The binder covers a patch of a peptidase S8/S53 domain-containing protein from Bacillota, made up of helical surface, strand residues and an adjoining loop. Hydrophobic side chains mix here with charged ones. The binder is a nanobody, numbered sequentially along its chain. Every structure and outcome below comes from computational prediction, and none has been measured at the bench.

Target sequence, possibly one domain of the protein: MKKIKIGIIDGYYRNDEEKNIITVNNSKIQNINNFHTKIILDLIKNKLGDSCERNIEFVILPILNLNNFGELRDLYWALEKCLLMDVDIINVSLGTNRVIKNKIIDKLIGELKKKGC

Starting nanobody: QVQLQESGGGLVAAGGSLRLSCAASGNIFSSATMGWYRQAPGKERELVASISSSGNTLYADSVKGRFTISRDNAKNTVYLAMASLKPEDTAVYYCAAKVFRSIGGSPGVLILLDYWGQGTQVTVSS

Backbone model:
Amino acid sequence: MKKIKIGIIDGYYRNDEEKNIITVNNSKIQNINNFHTKIILDLIKNKLGDSCERNIEFVILPILNLNNFGELRDLYWALEKCLLMDVDIINVSLGTNRVIKNKIIDKLIGELKKKGC
Amino acid sequence: QVQLQESGGGLVAAGGSLRLSCAASGNIFSSATMGWYRQAPGKERELVASISSSGNTLYADSVKGRFTISRDNAKNTVYLAMASLKPEDTAVYYCAAKVFRSIGGSPGVLILLDYWGQGTQVTVSS
């Protein structure tokens, strides 16, 4: 069964114990786990459930520094990278408050359910 | 609305060369990432090469140095130049076009839309 690739355009995150996370290299961004990015991943996982998570691969595209600033050019780089890497669905919650971020994640979950998750 | 038509497949001896073409109709070519995929019997379809609308490329490790993807935006056509062909390159080759579609306005969730051609057979004899 083919895994669903979810692109996370946010800050840096890596955890070598999580085999379903791929972090794309971006030399502009420090290799220090971004708290905001971890929160986004945890919110998605909490709403997915265990059986669905096994069929998912997260692709992290870091464009935010540790102060959560990023440039528009880096967003375009990340979107292009997602297309090249066959990412199936992309979550982008840049510059949004917590209420809007939850609405974005709910939309993401809805689309994953349509894909059999 | 979007139609992709592959051509240029055929039978070729090992070590030979072949050039695949994919003509796209519809209004998405200039913004799309175009790709070539292949599927051998009993195997999953795999990415061979892709090229973004800005000309950036990505190749499968198995074809690096042997295959070249290119695009001609004036002709709405993407090409795959295949050199130093090996029997393991034998497969049906598919052209694909990929675009983003936003759901719900400003950037939040983007869905990739895939459009596929019907495929062209490439057979490399030993």
């Amino acid at each position: 069964m083919k895994k669903i690739k979810i692109g996370i355009i946010d800050g840096y995150y890596r955890n070598d114990e999580e085999k379903n996370i791929i972090t794309v290299n971006n030399s502009k961004i420090q290799n220090i786990n971004n708290f905001h990015t971890k929160i986004i991943l945890d919110l998605i996982k909490n709403k997915l459930g265990d059986s669905c998570e096994r069929n998912i691969e997260f692709v992290i595209l870091p464009i935010l520094n540790l102060n959560n600033f990023g440039e528009l050019r880096d967003l375009y780089w990340a979107l292009e990278k997602c297309l090249l890497m066959d990412v199936d669905i992309i979550n982008v919650s840049l510059g949004t408050n917590r209420v809007i971020k939850n609405k974005i994640i709910d939309k993401l979950i809805g689309e994953l359910k349509k894909k059999g998750c | 609305q979007v139609q992709l038509q592959e051509s240029g497949g055929g039978l070729v001896a090992a070590g030979g060369s072949l050039r695949l073409s994919c003509a796209a109709s519809g209004n998405i070519f200039s913004s799309a990432t175009m790709g070539w995929y292949r599927q051998a019997p009993g195997k999953e379809r795999e990415l061979v090469a892709s090229i973004s609308s800005s000309g950036n490329t990505l190749y499968a490790d198995s074809v690096k140095g042997r295959f070249t993807i290119s695009r001609d935006n004036a002709k709405n056509t993407v090409y795959l130049a295949m050199a130093s062909l090996k029997p393991e390159d034998t497969a049906v080759y598919y052209c694909a076009a990929k675009v983003f579609r936003s759901i719900g306005g400003s950037p939040g969730v983007l869905i990739l839309l895939d459009y596929w051609g019907q495929g062209t057979q490439v057979t490399v004899s030993s």

Each trial alters the baseline, the best design so far.

## Trial 1: Positions 111 and 112

In CDR3, isoleucine 111 changes to lysine and leucine 112 to tryptophan. The isoleucine rests on target Ile89 and Glu111, while the leucine touches target Asp88 and hydrogen-bonds to it, backbone to backbone. The variant is expected to be a weaker binder, with no reliable placement. Charge beside Ile89 or bulk beside Asp88 could be responsible.

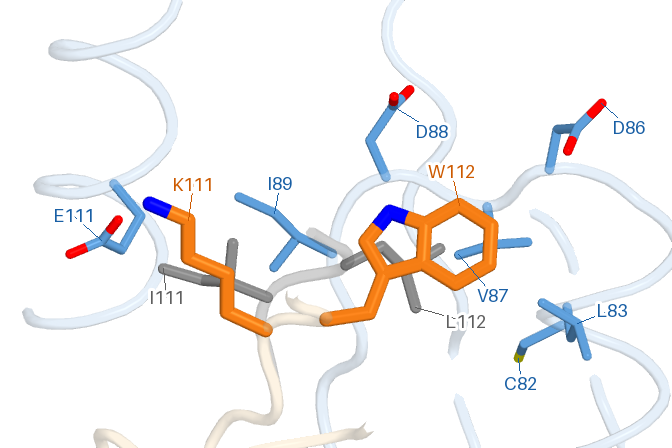
Isoleucine 111 to lysine and leucine 112 to tryptophan near target Asp88, Ile89 and Glu111, with old side chains gray, new ones orange and target residues blue. Here and below, any dashes link polar atoms that lie close in one sampled model; the discussion ignores those that don't recur across predictions.

## Trial 2: Positions 104 and 109

Glycine 104 to glutamate accompanies valine 109 to arginine, both in CDR3. The glycine grazes target Lys107, and the valine nestles among target Ile89, Ile104, Lys107 and Leu108. A weaker binder is expected, and its position is uncertain. Arginine may suit this largely hydrophobic site poorly, though losing glycine's flexibility could also matter.

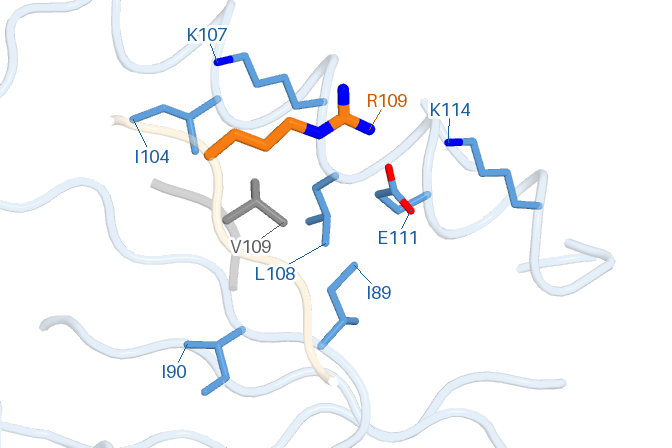
Valine 109 to arginine, overlaid on the earlier design's pose, near target Ile89, Ile104, Lys107 and Leu108.

## Trial 3: Position 33

Threonine 33, in CDR1 against target Leu83, changes to isoleucine. This is expected to be a weaker binder. No dependable pose emerges, but the added bulk or the lost hydroxyl may outweigh any hydrophobic gain.

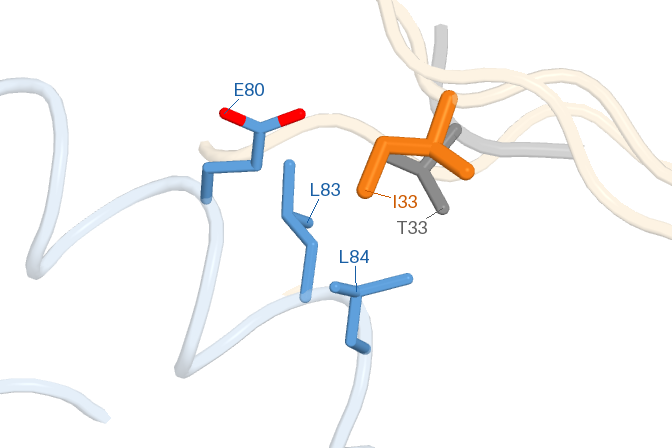
Threonine 33 to isoleucine beside target Glu80, Leu83 and Leu84.

## Trial 4: Position 54

The change is serine 54 to glutamine, at a CDR2 residue that hydrogen-bonds to target Glu80. The result is expected to be a weaker binder and cannot be placed with confidence. Glutamine can donate hydrogen bonds too, but may be too long for this one.

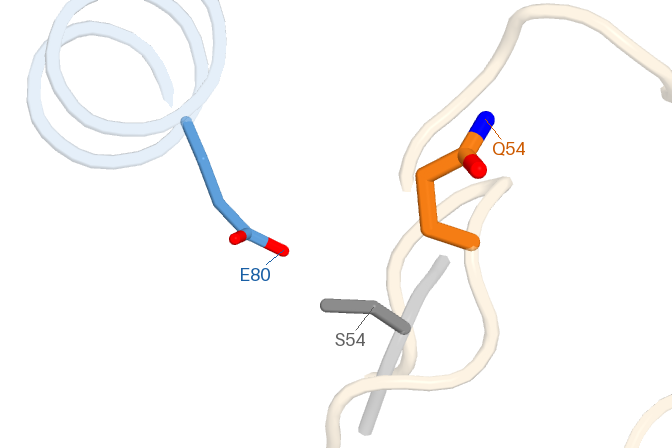
Serine 54 to glutamine beside target Glu80.

## Trial 5: Positions 100 and 107

This trial takes phenylalanine 100 to leucine and proline 107 to leucine in CDR3. The ring lies against target Cys82, Leu83 and Ile90, and the proline against target Val92. Expected to be a much stronger binder, the variant becomes the baseline.

Leu100 touches target Leu79, Leu83 and Ile90, while Leu107 only brushes Val92. The binder's Ser50 and Lys98 gain hydrogen bonds to the backbone of target Leu84 and Leu83, respectively. A smaller residue at 100 may let the binder settle closer, but neither change is tested alone.

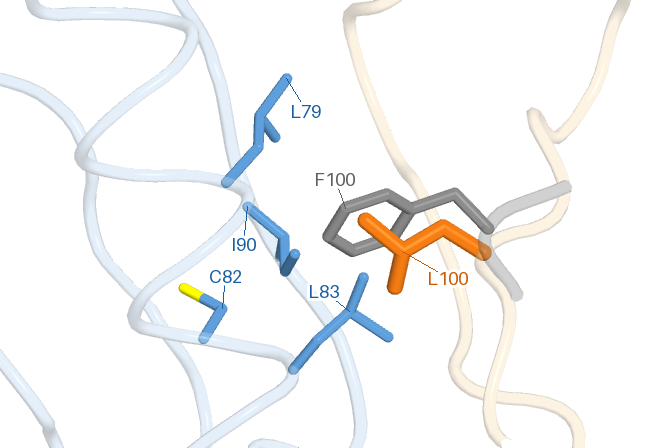
Phenylalanine 100 to leucine among target Leu79, Cys82, Leu83 and Ile90.

## Trial 6: Positions 56 and 103

Asparagine 56 to lysine in CDR2 is paired with isoleucine 103 to phenylalanine in CDR3. The asparagine hydrogen-bonds to target Glu80, and the isoleucine leans on target Glu111. The pair is expected to make a much weaker binder, with no settled pose. Lysine's charge complements Glu80, but either larger side chain might fit badly.

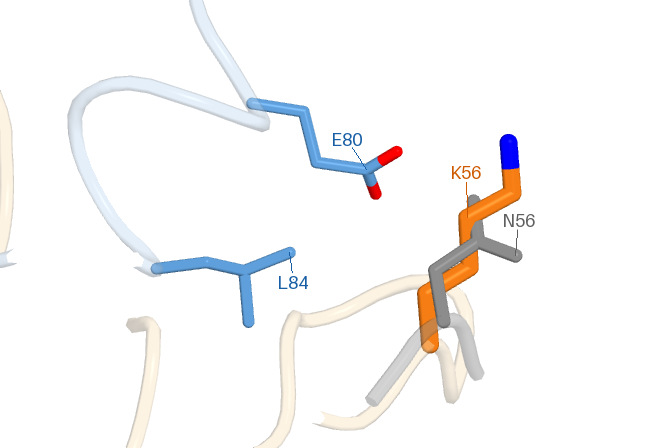
Asparagine 56 to lysine near target Glu80 and Leu84.

## Trial 7: Position 33

Threonine 33, now touching both target Leu83 and Leu84, changes to serine. A much weaker binder is expected, without a trustworthy pose. Serine lacks the methyl group that probably meets those leucines. Together with the isoleucine result, this suggests that the site favors threonine's particular size and polarity.

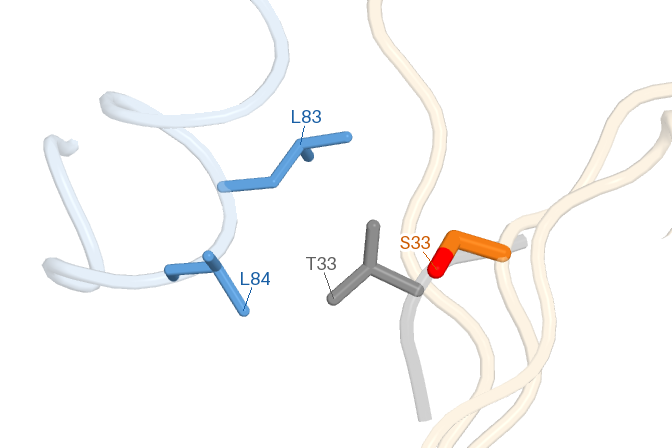
Threonine 33 to serine beside target Leu83 and Leu84.

## Trial 8: Position 103

Isoleucine 103, resting on target Glu111, changes to methionine. The variant is expected to be a weaker binder. Methionine keeps the same partner, so the contacts do not explain the loss, although a longer, floppier chain may cost more to hold still.

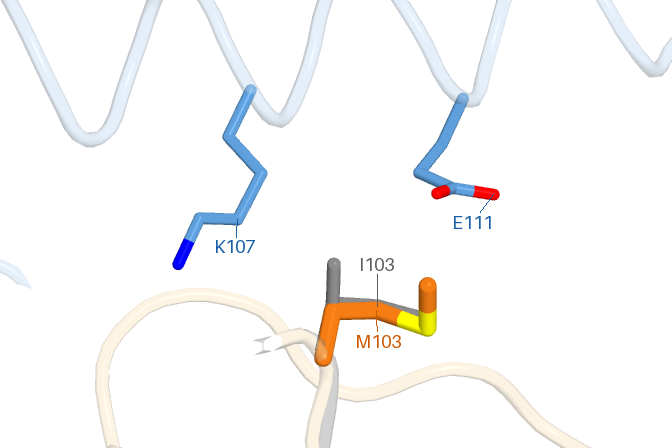
Isoleucine 103 to methionine near target Lys107 and Glu111.

## Trial 9: Position 103

Isoleucine 103 to valine shortens the same side chain facing target Glu111. This design is expected to be a stronger binder and is carried forward. Valine retains that contact, while the binder's Ser106 gains a hydrogen bond to target Lys107 and its Leu110 reaches target Leu79. Less bulk may help CDR3 seat itself.

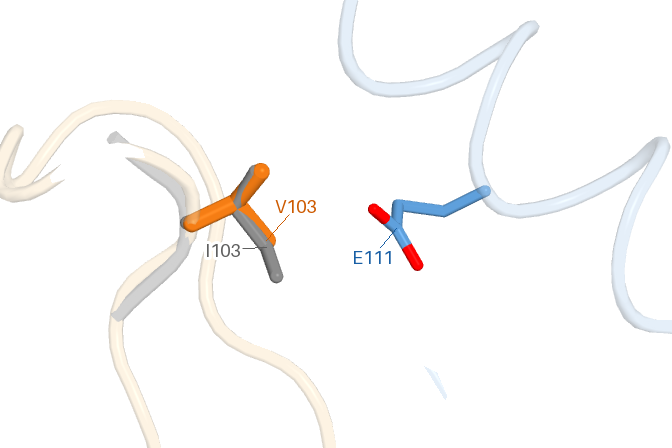
Isoleucine 103 to valine beside target Glu111.

## Trial 10: Positions 58 and 98

The changes are leucine 58 to valine in CDR2 and lysine 98 to phenylalanine in CDR3. The leucine covers target Leu84 and Met85. The lysine forms a salt bridge with target Asp86 and hydrogen-bonds to the Leu83 backbone. This is expected to be a much weaker binder, and its placement is unresolved. Phenylalanine can make neither polar interaction, and valine may fall short of the hydrophobic pair.

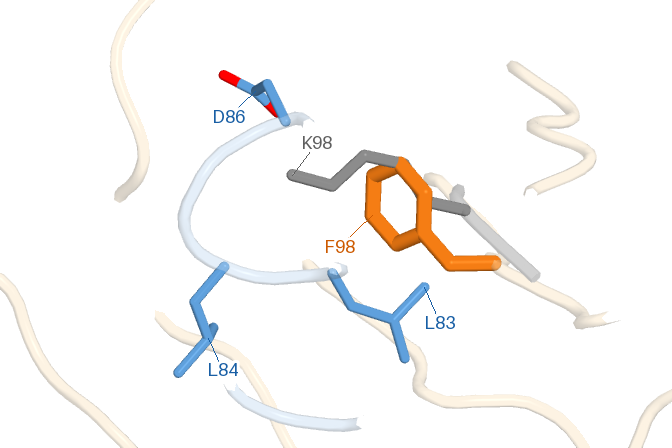
Lysine 98 to phenylalanine near target Leu83, Leu84 and Asp86.

## Trial 11: Position 103

Valine 103, against target Glu111, changes to alanine. It is expected to be a comparable binder, so valine stays. Alanine touches target Lys107 and Glu111, and its backbone hydrogen-bonds to Lys107, while the binder's Ser106 loses its bond to that lysine. These effects may roughly cancel.

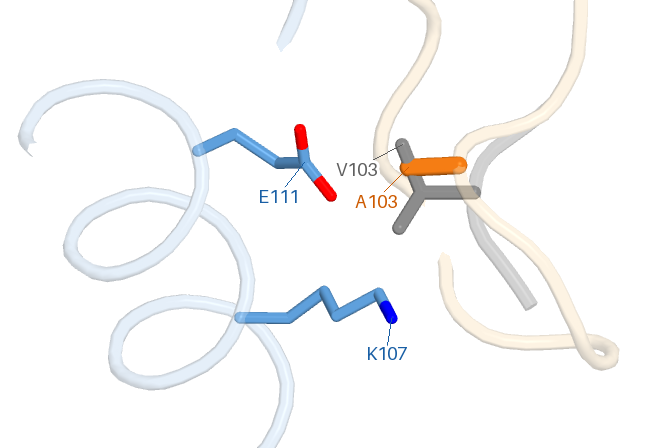
Valine 103 to alanine near target Lys107 and Glu111.

## Trial 12: Position 109

Valine 109 to tryptophan alters the residue tucked among target Ile89, Ile104, Lys107 and Leu108. The change is expected to give a much weaker binder, with no credible pose. Since arginine also fared poorly here, albeit in a pair, space may be limiting even for hydrophobic side chains.

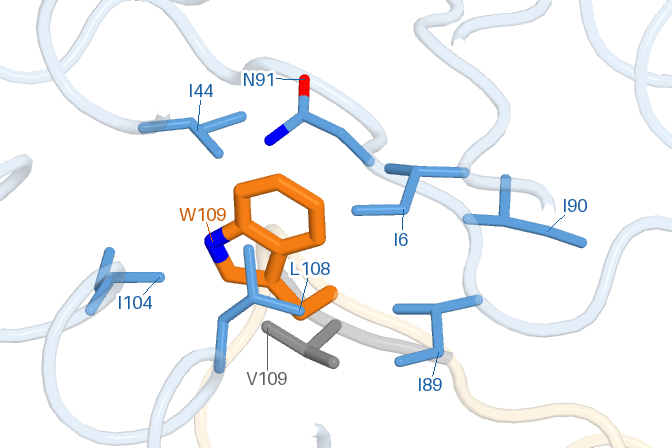
Valine 109 to tryptophan near target Ile89, Ile90, Ile104 and Leu108.

## Trial 13: Positions 58 and 109

Leucine 58 to valine comes with valine 109 to phenylalanine. The leucine meets target Leu84 and Met85, and the valine occupies the site around target Ile89 and Leu108. A much weaker binder is expected, with an uncertain pose. Crowding at 109 would fit the tryptophan result, but the shorter residue at 58 may contribute.

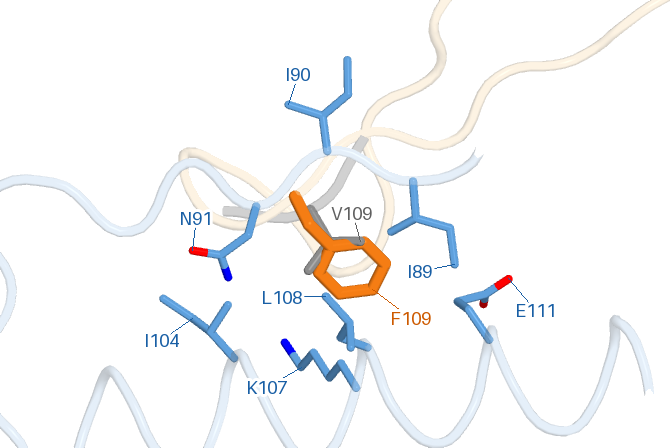
Valine 109 to phenylalanine near target Ile89, Ile104, Lys107 and Leu108.

## Trial 14: Position 103

Valine 103, next to target Glu111, changes to histidine. The variant is expected to be a much weaker binder. Histidine touches target Lys107 and hydrogen-bonds to Glu111, but the binder's Lys98 loses its packing against target Leu83, and its Leu110 leaves target Leu79. The ring may displace CDR3, costing more than the new bond supplies.

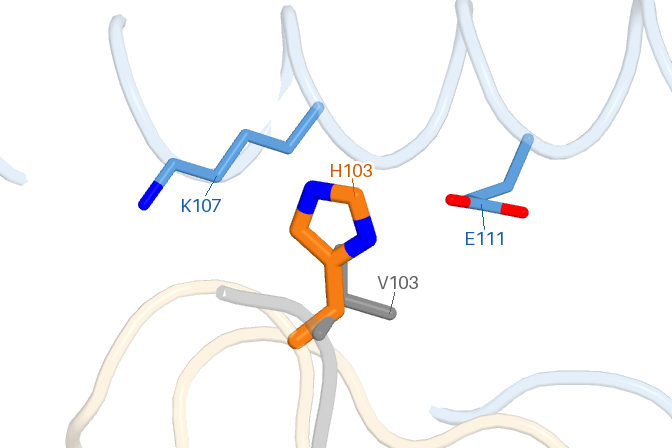
Valine 103 to histidine near target Lys107 and Glu111.

## Trial 15: Positions 107 and 109

Leucine 107 to proline restores a starting residue, alongside valine 109 to glycine. The leucine skims target Val92, and the valine sits among target Ile89, Ile104, Lys107 and Leu108. This design is expected to be a much weaker binder and has no reliable placement. Glycine would leave that site empty and loosen the backbone, though proline's share is unknown.

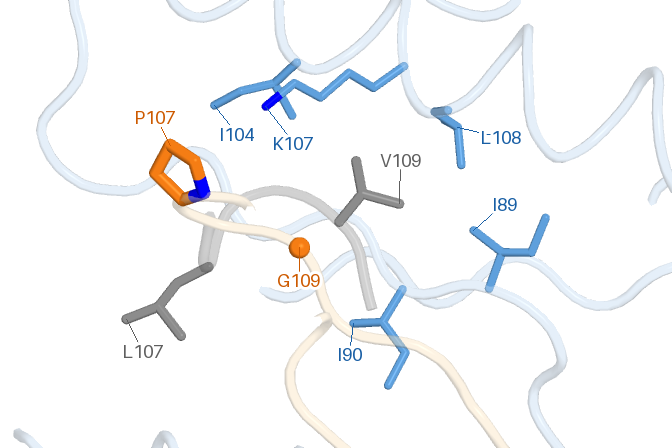
Leucine 107 to proline and valine 109 to glycine, overlaid on the earlier design's pose, with target Ile89, Ile104, Lys107 and Leu108.

## Trial 16: Position 112

Leucine 112 changes to arginine. The leucine lies along target Asp86, Val87 and Asp88, sharing a backbone hydrogen bond with Asp88. The variant is expected to be a stronger binder and becomes the baseline.

Arginine keeps that bond, adds a salt bridge to Asp88, hydrogen-bonds to the backbone of Asp86 and Val87, and touches target Leu83. Its positive charge and hydrogen-bond donors probably suit this acidic loop better than leucine does.

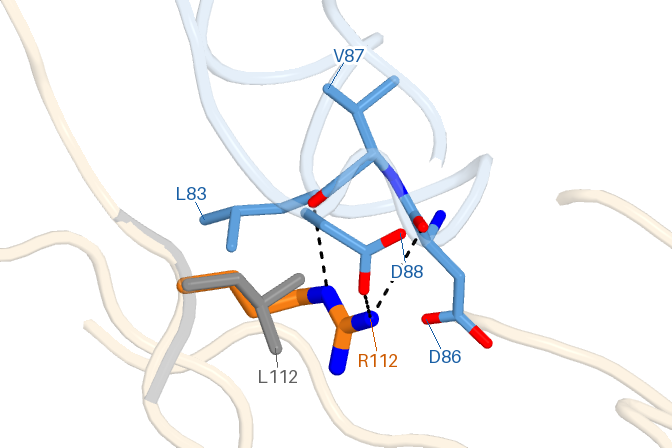
Leucine 112 to arginine near target Leu83, Asp86, Val87 and Asp88.

## What the predictions favor

The best design carries Leu100, Val103, Leu107 and Arg112. It is expected to be a much stronger binder than the start, with a confidently predicted interface.

Final nanobody: QVQLQESGGGLVAAGGSLRLSCAASGNIFSSATMGWYRQAPGKERELVASISSSGNTLYADSVKGRFTISRDNAKNTVYLAMASLKPEDTAVYYCAAKVLRSVGGSLGVLIRLDYWGQGTQVTVSS

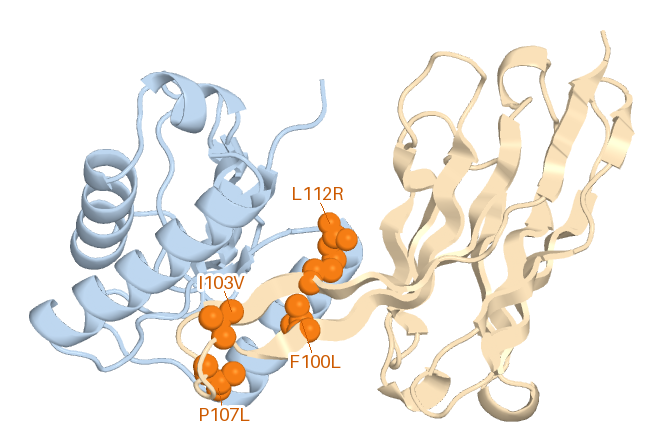
The final complex, with the target pale blue, the binder pale orange and side chains that differ from the start as orange spheres.

The predictions favor a CDR3 that pairs with the target like a strand, with backbone bonds from Gly108, Leu110 and Arg112 to target Val92, Ile90 and Asp88. Alongside it, they favor compact hydrophobic residues: valine at 109 against target Ile104 and Leu108, and leucine at 100, introduced with Leu107, against target Leu79, Leu83 and Ile90. The binder's Thr33 and Leu58 cover the patch formed by target Leu83, Leu84 and Met85.

The target's acidic loop is met by positive charge, with the binder's Lys98 at Asp86 and Arg112 at Asp88. Target Glu80 takes short hydrogen-bond donors from the binder's Ser52, Ser54 and Asn56. Facing target Glu111, position 103 does best with valine or alanine.

The changes to avoid are bulky residues at 103 or 109, isoleucine or serine at 33, and glutamine at 54. Replacing Lys98, shortening Leu58 and emptying position 109 also look risky, though each is tested only alongside another change.